Client: The target is an SCP2 sterol-binding domain-containing protein from an Alphaproteobacteria bacterium.

Target sequence: MTLDTLIARFQDKLKTHPDFRATVKFDLGADGILLVDSTSRPGKVAAQDGEAQLTLTLAKDLLLGFMAGTKDPNVAYLTGKLKVKGPMGLAMKLNALLED

Starting nanobody, numbered sequentially along the chain: QVQLVESGGGLVQPGGSLRLSCAASGSTLRVLASGWYRQAPGKQRELVAHILYNGEINYADSVKGRFTISRDNAKNTVYLQMNSLKPEDTAVYYCNEVRGYFVSRRGLNLNPEDSWGQGTQVTVSS

Folding the sequences together gives this model.
């Protein structure tokens, strides 16, 4: 799955979750950075770096696994494959955006 | 606040065995992970073994086949059986627990409480 496909999926998720209002960054290492900015409407998802309230650092394939339900984000966090910087309460609200 | 009390460290000859215990008390949050880390002088703390809430057990490559981790949930105690000890196993061993809120495995449950014991010295003297 390409970054463009991820962007489209997150854009669709933002449409169905209007109460989610935050700036979140997915640092995918060599695969680039996704910036999700839903502090305004319509929300924006772009392949770019920027300031964010919450930063998740993980491999792209791991993020795809979360969205497909084949990978457990909590196991990824506990094994160091997912790093989280920012408010954990905000990270828990992100759960609806990561699930199908 | 979680209290972790370690026991079982000491001095042992190469090839010997030790059993470490770590008893936990003081928290009602769900245990997400429990295990052992170690730190040798001049080195960074490294994972030795842990048990995750989904039953997954992970070992450092350097201890596979020699160390066995187990957990008694009724006693809130995690154990590390260390066999065939080598001088390079010499380190301070720390018990670690990560606790957090109840969540499904599909969601990010990223509010864990991370607790550490005081450490117990293991010395393998040639």
């Amino acid at each position: 799955m390409t970054l463009d496909t991820l962007i489209a999926r997150f854009q669709d998720k933002l449409k169905t979750h209007p109460d989610f209002r935050a700036t979140v960054k997915f640092d995918l290492g060599a695969d680039g950075i996704l910036l999700v900015d839903s502090t305004s409407r319509p929300g924006k998802v772009a392949a770019q770096d920027g300031e964010a309230q919450l930063t998740l650092t993980l491999a792209k394939d791991l993020l795809l696994g979360f969205m497909a339900g084949t990978k457990d984000p909590n196991v990824a966090y506990l094994t160091g494959k997912l790093k989280v910087k920012g408010p954990m309460g905000l990270a828990m609200k992100l759960n609806a955006l990561l699930e199908d | 606040q979680v209290q972790l009390v370690e026991s079982g460290g000491g001095l042992v000859q190469p090839g010997g065995s030790l059993r470490l215990s770590c008893a936990a008390s003081g928290s009602t949050l769900r245990v997400l992970a429990s295990g052992w880390y170690r730190q040798a002088p001049g080195k960074q703390r490294e994972l030795v073994a842990h048990i995750l809430y989904n039953g997954e057990i992970n070992y450092a490559d350097s201890v596979k086949g020699r160390f066995t981790i187990s957990r008694d949930n009724a006693k809130n105690t995690v154990y590390l059986q260390m066999n065939s000890l080598k001088p390079e196993d010499t380190a301070v061993y720390y018990c670690n627990e990560v606790r957090g809120y109840f969540v499904s495995r599909r969601g990010l449950n990223l509010n864990p409480e991370d607790s550490w014991g005081q450490g117990t010295q293991v010395t393998v003297s040639s």

Consultant: All structures and binding effects here are predictions from modelled interfaces, not measurements.

Client: Rate N58L/L108V as a modification to the nanobody's binding.

Consultant: Harmful, most likely. In CDR3, Leu108 rests against the target's Pro73 and Leu82 and makes a backbone hydrogen bond to its Asn95, while Asn58 in CDR2 only grazes target Thr79. The candidate has no reliable modelled placement. Valine may be too short to replace the leucine, but the two mutations can't be separated.

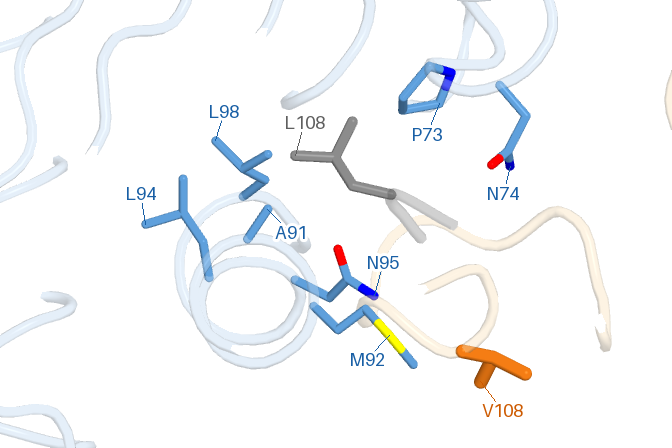
L108V overlaid on the reference pose near Pro73, Asn95 and Leu98, with the old side chain gray, the new one orange and target residues blue. Each close-up shows one of several predicted models, with close polar atoms joined by dashes; a bond that most other predictions lack is treated as absent in the text.

Client: What does V103L/L110V do to the strength of the complex?

Consultant: Weakens it, by prediction, and leaves the binding geometry uncertain. Both sites are in CDR3, where Val103 has no lasting contact and Leu110 lies against the target's Tyr77 and Met88. Shortening a side chain on that hydrophobic patch is the likelier cause, though unproven. The starting design remains the reference.

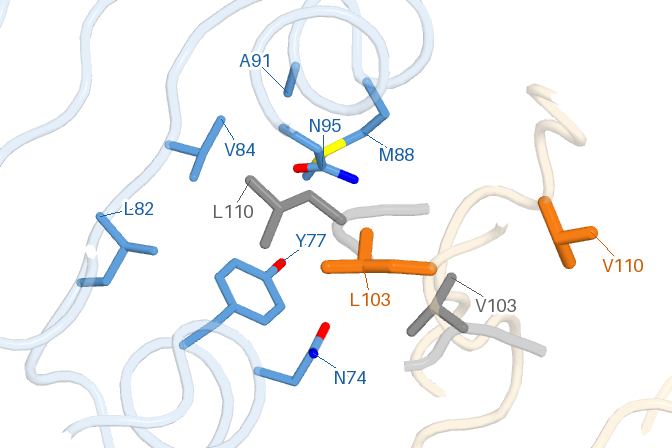
V103L/L110V overlaid on the reference pose, with target Tyr77, Met88 and Ala91.

Client: With A33L/Y101N/R105P/G107R, does the nanobody become less sticky toward the target?

Consultant: No, it is predicted to become stickier, and this candidate is the new reference. Arg107 keeps the glycine's backbone hydrogen bond to target Asn74, and adds contact with Asn95 and a salt bridge to Glu99. In CDR1, Leu33 meets target Leu78 as alanine does, with a larger hydrophobic side chain. Position 101 stays off the interface, and 105 still skims the target's Asp72, Pro73 and Asn74. The charge pairing is an attractive explanation, but the gain belongs to the set.

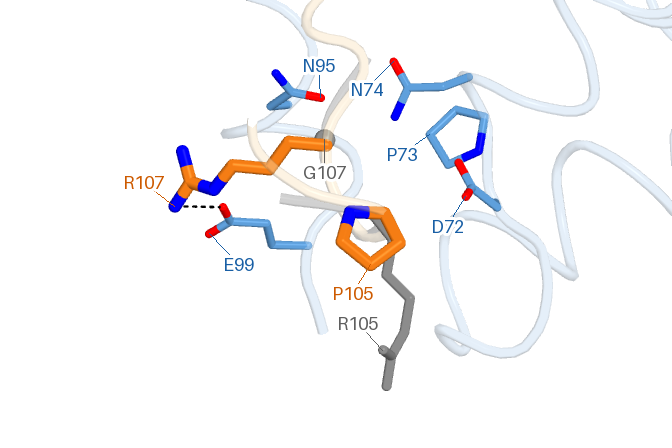
G107R and R105P beside target Asp72, Asn74, Asn95 and Glu99.

Client: After L32Q/L52F/Y53F/P105V, does it bind more or less avidly?

Consultant: Far less avidly, the prediction says, with no dependable pose. In CDR2, Tyr53 hydrogen-bonds to the target's Asp72 and covers Asn74, Val75 and Leu78; phenylalanine lacks the hydroxyl for such a bond. Phe52 may crowd target Val75 and Thr79, where leucine fits. Gln32 puts a polar group beside target Leu78, and Val105 removes proline's backbone constraint. Any of these could contribute.

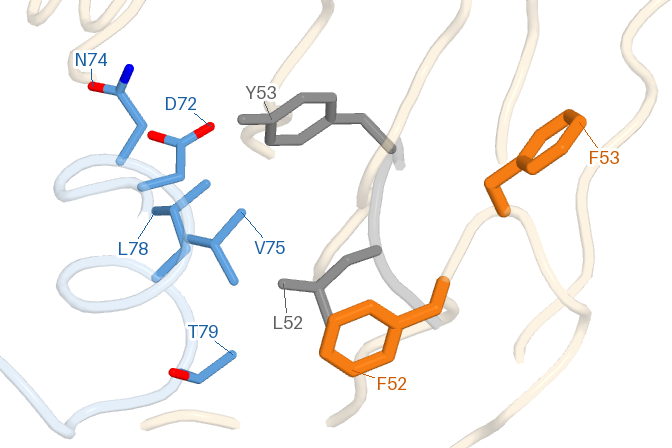
L52F and Y53F beside target Asp72, Val75, Leu78 and Thr79.

Client: How would you rate L52P/L110S?

Consultant: Very harmful, most likely, and the model finds no convincing complex. Leu52 normally meets the target's Val75 and Thr79, and Leu110 its Asn74, Tyr77 and Leu78. Proline may distort CDR2, while the small, polar serine offers little to a largely hydrophobic surface.

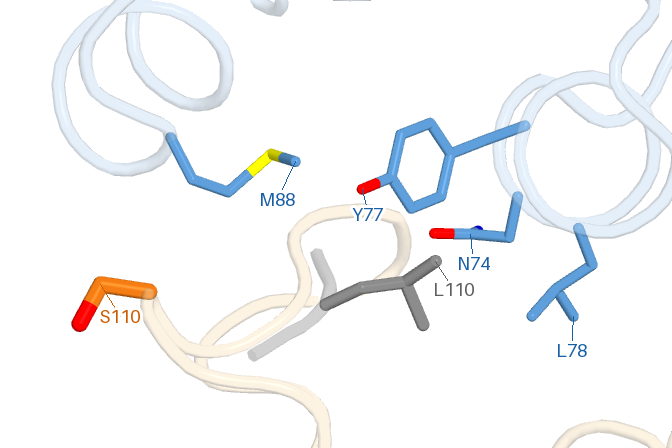
L110S overlaid on the reference pose, with target Asn74, Tyr77, Leu78 and Met88.

Client: What does N109H/D114I do to the complex?

Consultant: Strengthens it, in the model, so both CDR3 mutations carry forward. His109 retains the backbone hydrogen bond to target Asn74, and position 114 has no persistent contact before or after. The nanobody's Leu108 does gain contact with target Tyr77. The loop may be seated better, but the mutated residues' own contacts don't explain the gain.

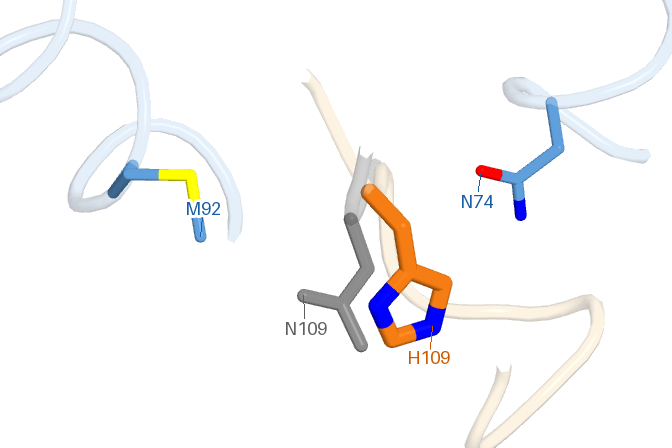
N109H with target Asn74 and Met92.

Client: Does L33M/R107G/H109N/P112L make the nanobody less sticky?

Consultant: Yes, less sticky, as computed. Gly107 and Asn109 preserve the backbone bonds to target Asn74, but the arginine's contact with Asn95 and salt bridge to Glu99 disappear. The nanobody's Leu110 also loses target Ala91. Met33 still meets target Leu78, while Leu112 newly reaches target Tyr77 and Asn54 reaches target Val75. The losses seem to outweigh the additions, though no mutation is judged alone here.

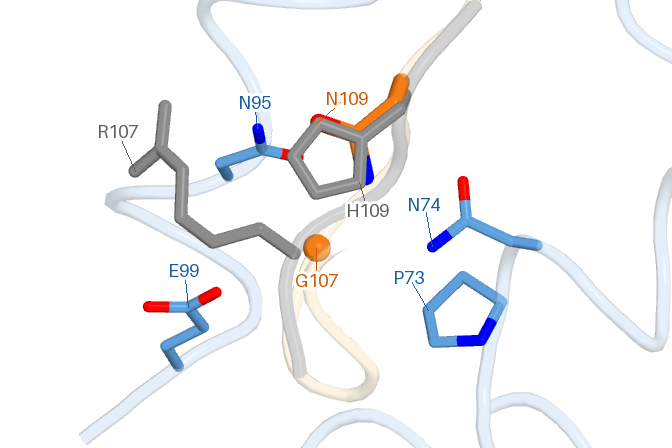
R107G and H109N near target Asn74, Asn95 and Glu99.

Client: After L52M/E56W, is binding more or less avid?

Consultant: Much less avid, it seems from the prediction. Leu52 touches the target's Val75, Leu78 and Thr79, whereas methionine keeps only Thr79. Trp56 leans on target Val75, which the glutamate only brushes, yet that doesn't compensate. Leucine's branched shape may suit this spot better, or the bulky tryptophan may disturb CDR2.

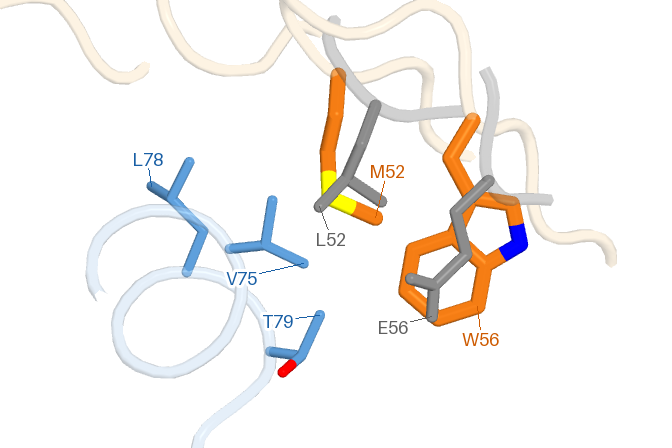
L52M and E56W beside target Val75, Leu78 and Thr79.

Client: Rate R30S for binding.

Consultant: Neutral, most likely. Neither arginine nor serine at this CDR1 position holds a contact with the target. The nanobody's Leu33 loses its contact with target Leu78, at no evident cost. The reference keeps Arg30.

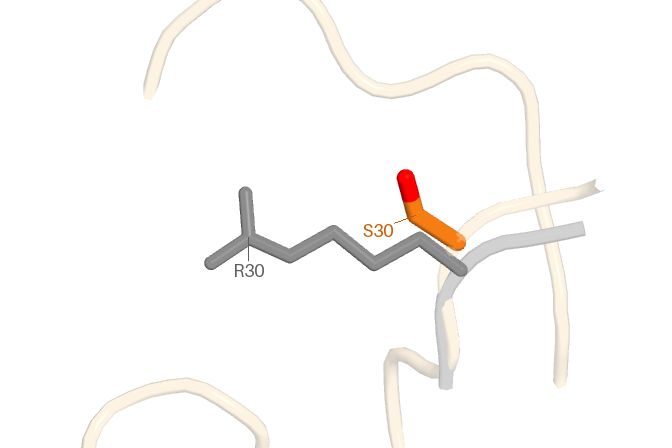
R30S, with no target residue near enough to be drawn.

Client: What does L32F/Y53R/E56K/H109V do to the strength of the complex?

Consultant: Weakens it greatly, by prediction, with no trustworthy arrangement left. Arginine could in principle pair with target Asp72, but it lacks the ring Tyr53 lays across Asn74, Val75 and Leu78. Valine might shift the backbone through which His109 bonds to target Asn74. Leu32 and Glu56 only skirt the target. The blame can't be assigned to one site.

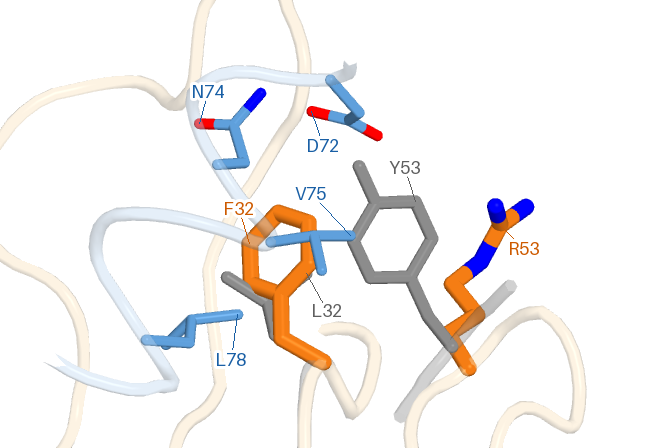
Y53R and L32F overlaid on the reference pose, with target Asp72, Asn74, Val75 and Leu78.

Client: With L32V alone, does it become less sticky?

Consultant: Yes, far less sticky in the prediction, and it no longer docks convincingly. Leu32 has only a glancing contact with target Leu78, which doesn't explain so large a loss. It may support the shape of the binding loops. That also makes it a suspect in the earlier candidates carrying glutamine or phenylalanine there.

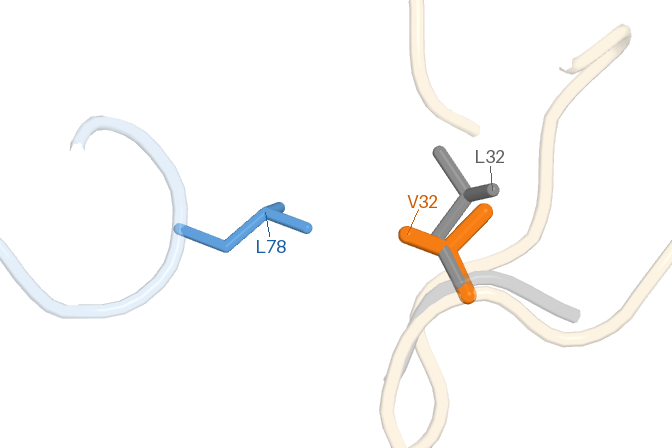
L32V beside target Leu78.

Client: After S104T/P105R/L108N/P112V, does it bind more or less avidly?

Consultant: Far less avidly, the model suggests, without a credible pose. Polar asparagine is a poor substitute for Leu108 against the target's Pro73, Tyr77 and Leu82. The other mutations could reshape CDR3, where Ser104 makes a backbone hydrogen bond to target Asn74, Pro105 sits at the interface edge and Pro112 has no stable contact. Their separate effects are unknown.

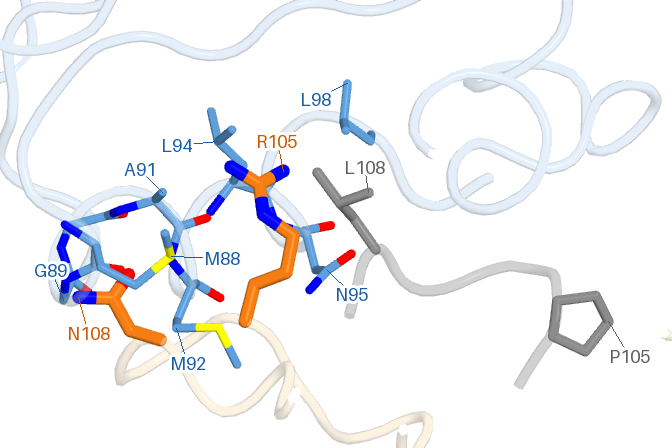
L108N and P105R overlaid on the reference pose, with target Met88, Ala91, Met92 and Asn95.

Client: How do you rate P105K?

Consultant: Harmful, most likely. Lysine makes fuller contact with target Asp72 than proline does, though without a salt bridge, and the nanobody's Asn54 gains target Val75. Added contacts don't account for a loss, so proline's value may lie in stiffening CDR3.

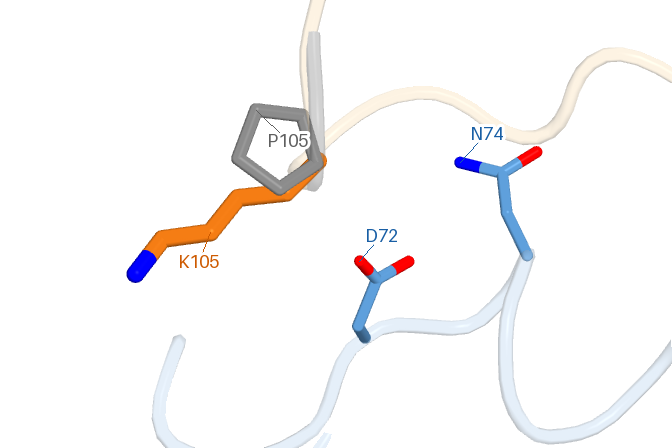
P105K beside target Asp72 and Asn74.

Client: What does P112L do to the complex?

Consultant: Strengthens it greatly, as predicted, making this the new reference. Leucine settles against target Tyr77, which Pro112 doesn't hold in the previous reference, and the nanobody's Phe102 gains contact with target Asn74. Extra hydrophobic cover on the aromatic ring plausibly helps, as may a freer backbone. The same mutation appears in the weaker L33M/R107G/H109N/P112L candidate, so its companions probably mask the benefit there.

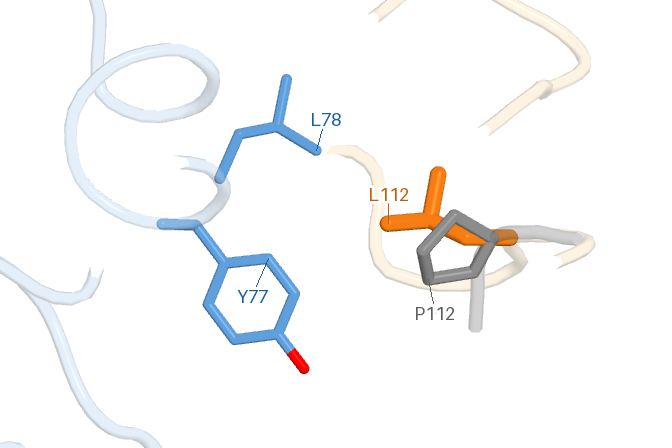
P112L beside target Tyr77 and Leu78.

Client: With L108R/L110T, is the nanobody less sticky?

Consultant: Yes, much less sticky by computation, and its placement is unresolved. Leu108 covers the target's Pro73, Tyr77 and Leu82, and Leu110 its Tyr77, Met88 and Ala91. A charged arginine and a short, polar threonine probably suit that greasy surface poorly.

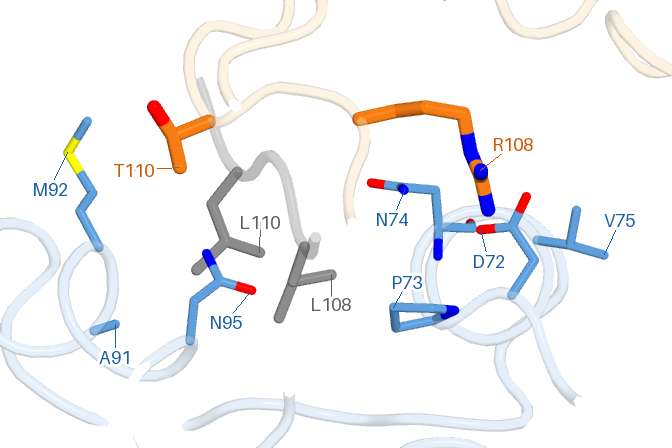
L108R/L110T overlaid on the reference pose, with target Pro73, Asn74, Ala91 and Asn95.

Client: After Y53E/E56T, does it bind more or less avidly?

Consultant: Far less avidly, it seems, with no well-defined predicted complex. Glutamate removes the Tyr53 ring and would put a negative charge near target Asp72, its hydrogen-bond partner. Glu56 only grazes target Val75 and Thr79, so position 53 is the stronger suspect.

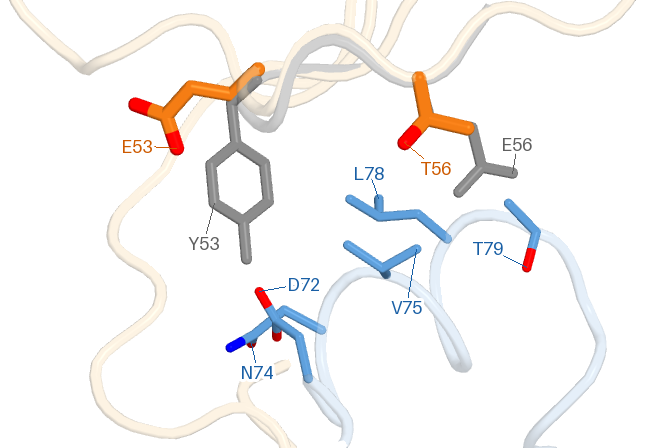
Y53E/E56T overlaid on the reference pose, with target Asp72, Val75, Leu78 and Thr79.

Client: Which design is best overall?

Consultant: The one carrying A33L/Y101N/R105P/G107R/N109H/P112L/D114I. It is predicted to bind far better than the start, with a confidently modelled interface.

Final sequence: QVQLVESGGGLVQPGGSLRLSCAASGSTLRVLLSGWYRQAPGKQRELVAHILYNGEINYADSVKGRFTISRDNAKNTVYLQMNSLKPEDTAVYYCNEVRGNFVSPRRLHLNLEISWGQGTQVTVSS

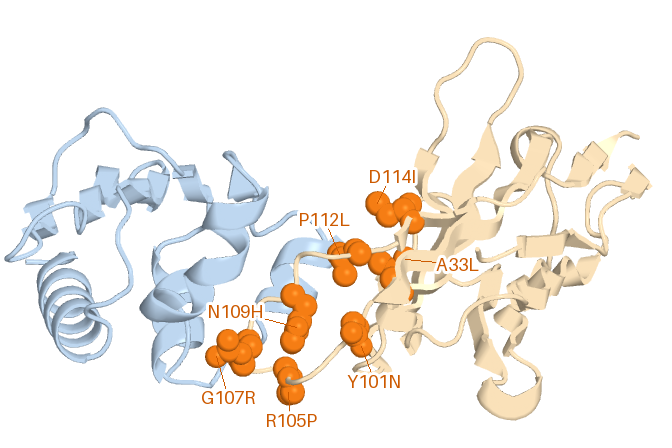
The final complex, with the target pale blue, the nanobody pale orange and side chains that differ from the start as orange spheres.

Client: What does this target want from a binder?

Consultant: The predictions favor leucines at nanobody positions 108, 110 and 112, all meeting target Tyr77 and together reaching Pro73, Leu82, Met88 and Ala91. The target's Val75, Leu78 and Thr79 take more hydrophobic cover, with Leu33, Leu52, Tyr53 and Val98 converging on Leu78, and Tyr53 also hydrogen-bonding to target Asp72.

On the polar side, they favor a CDR3 whose backbone bonds to target Asn74 at positions 104, 107 and 109, and to Asn95 at 108. Arg106 and Arg107 supply positive charge for the target's Asp100 and Glu99, respectively. Keep Leu32 and Pro105 too, since single replacements are predicted to hurt despite their marginal contacts.

The predictions disfavor shorter or polar side chains at 108 and 110, and replacing Leu52 or Tyr53, although that evidence comes entirely from combined mutations.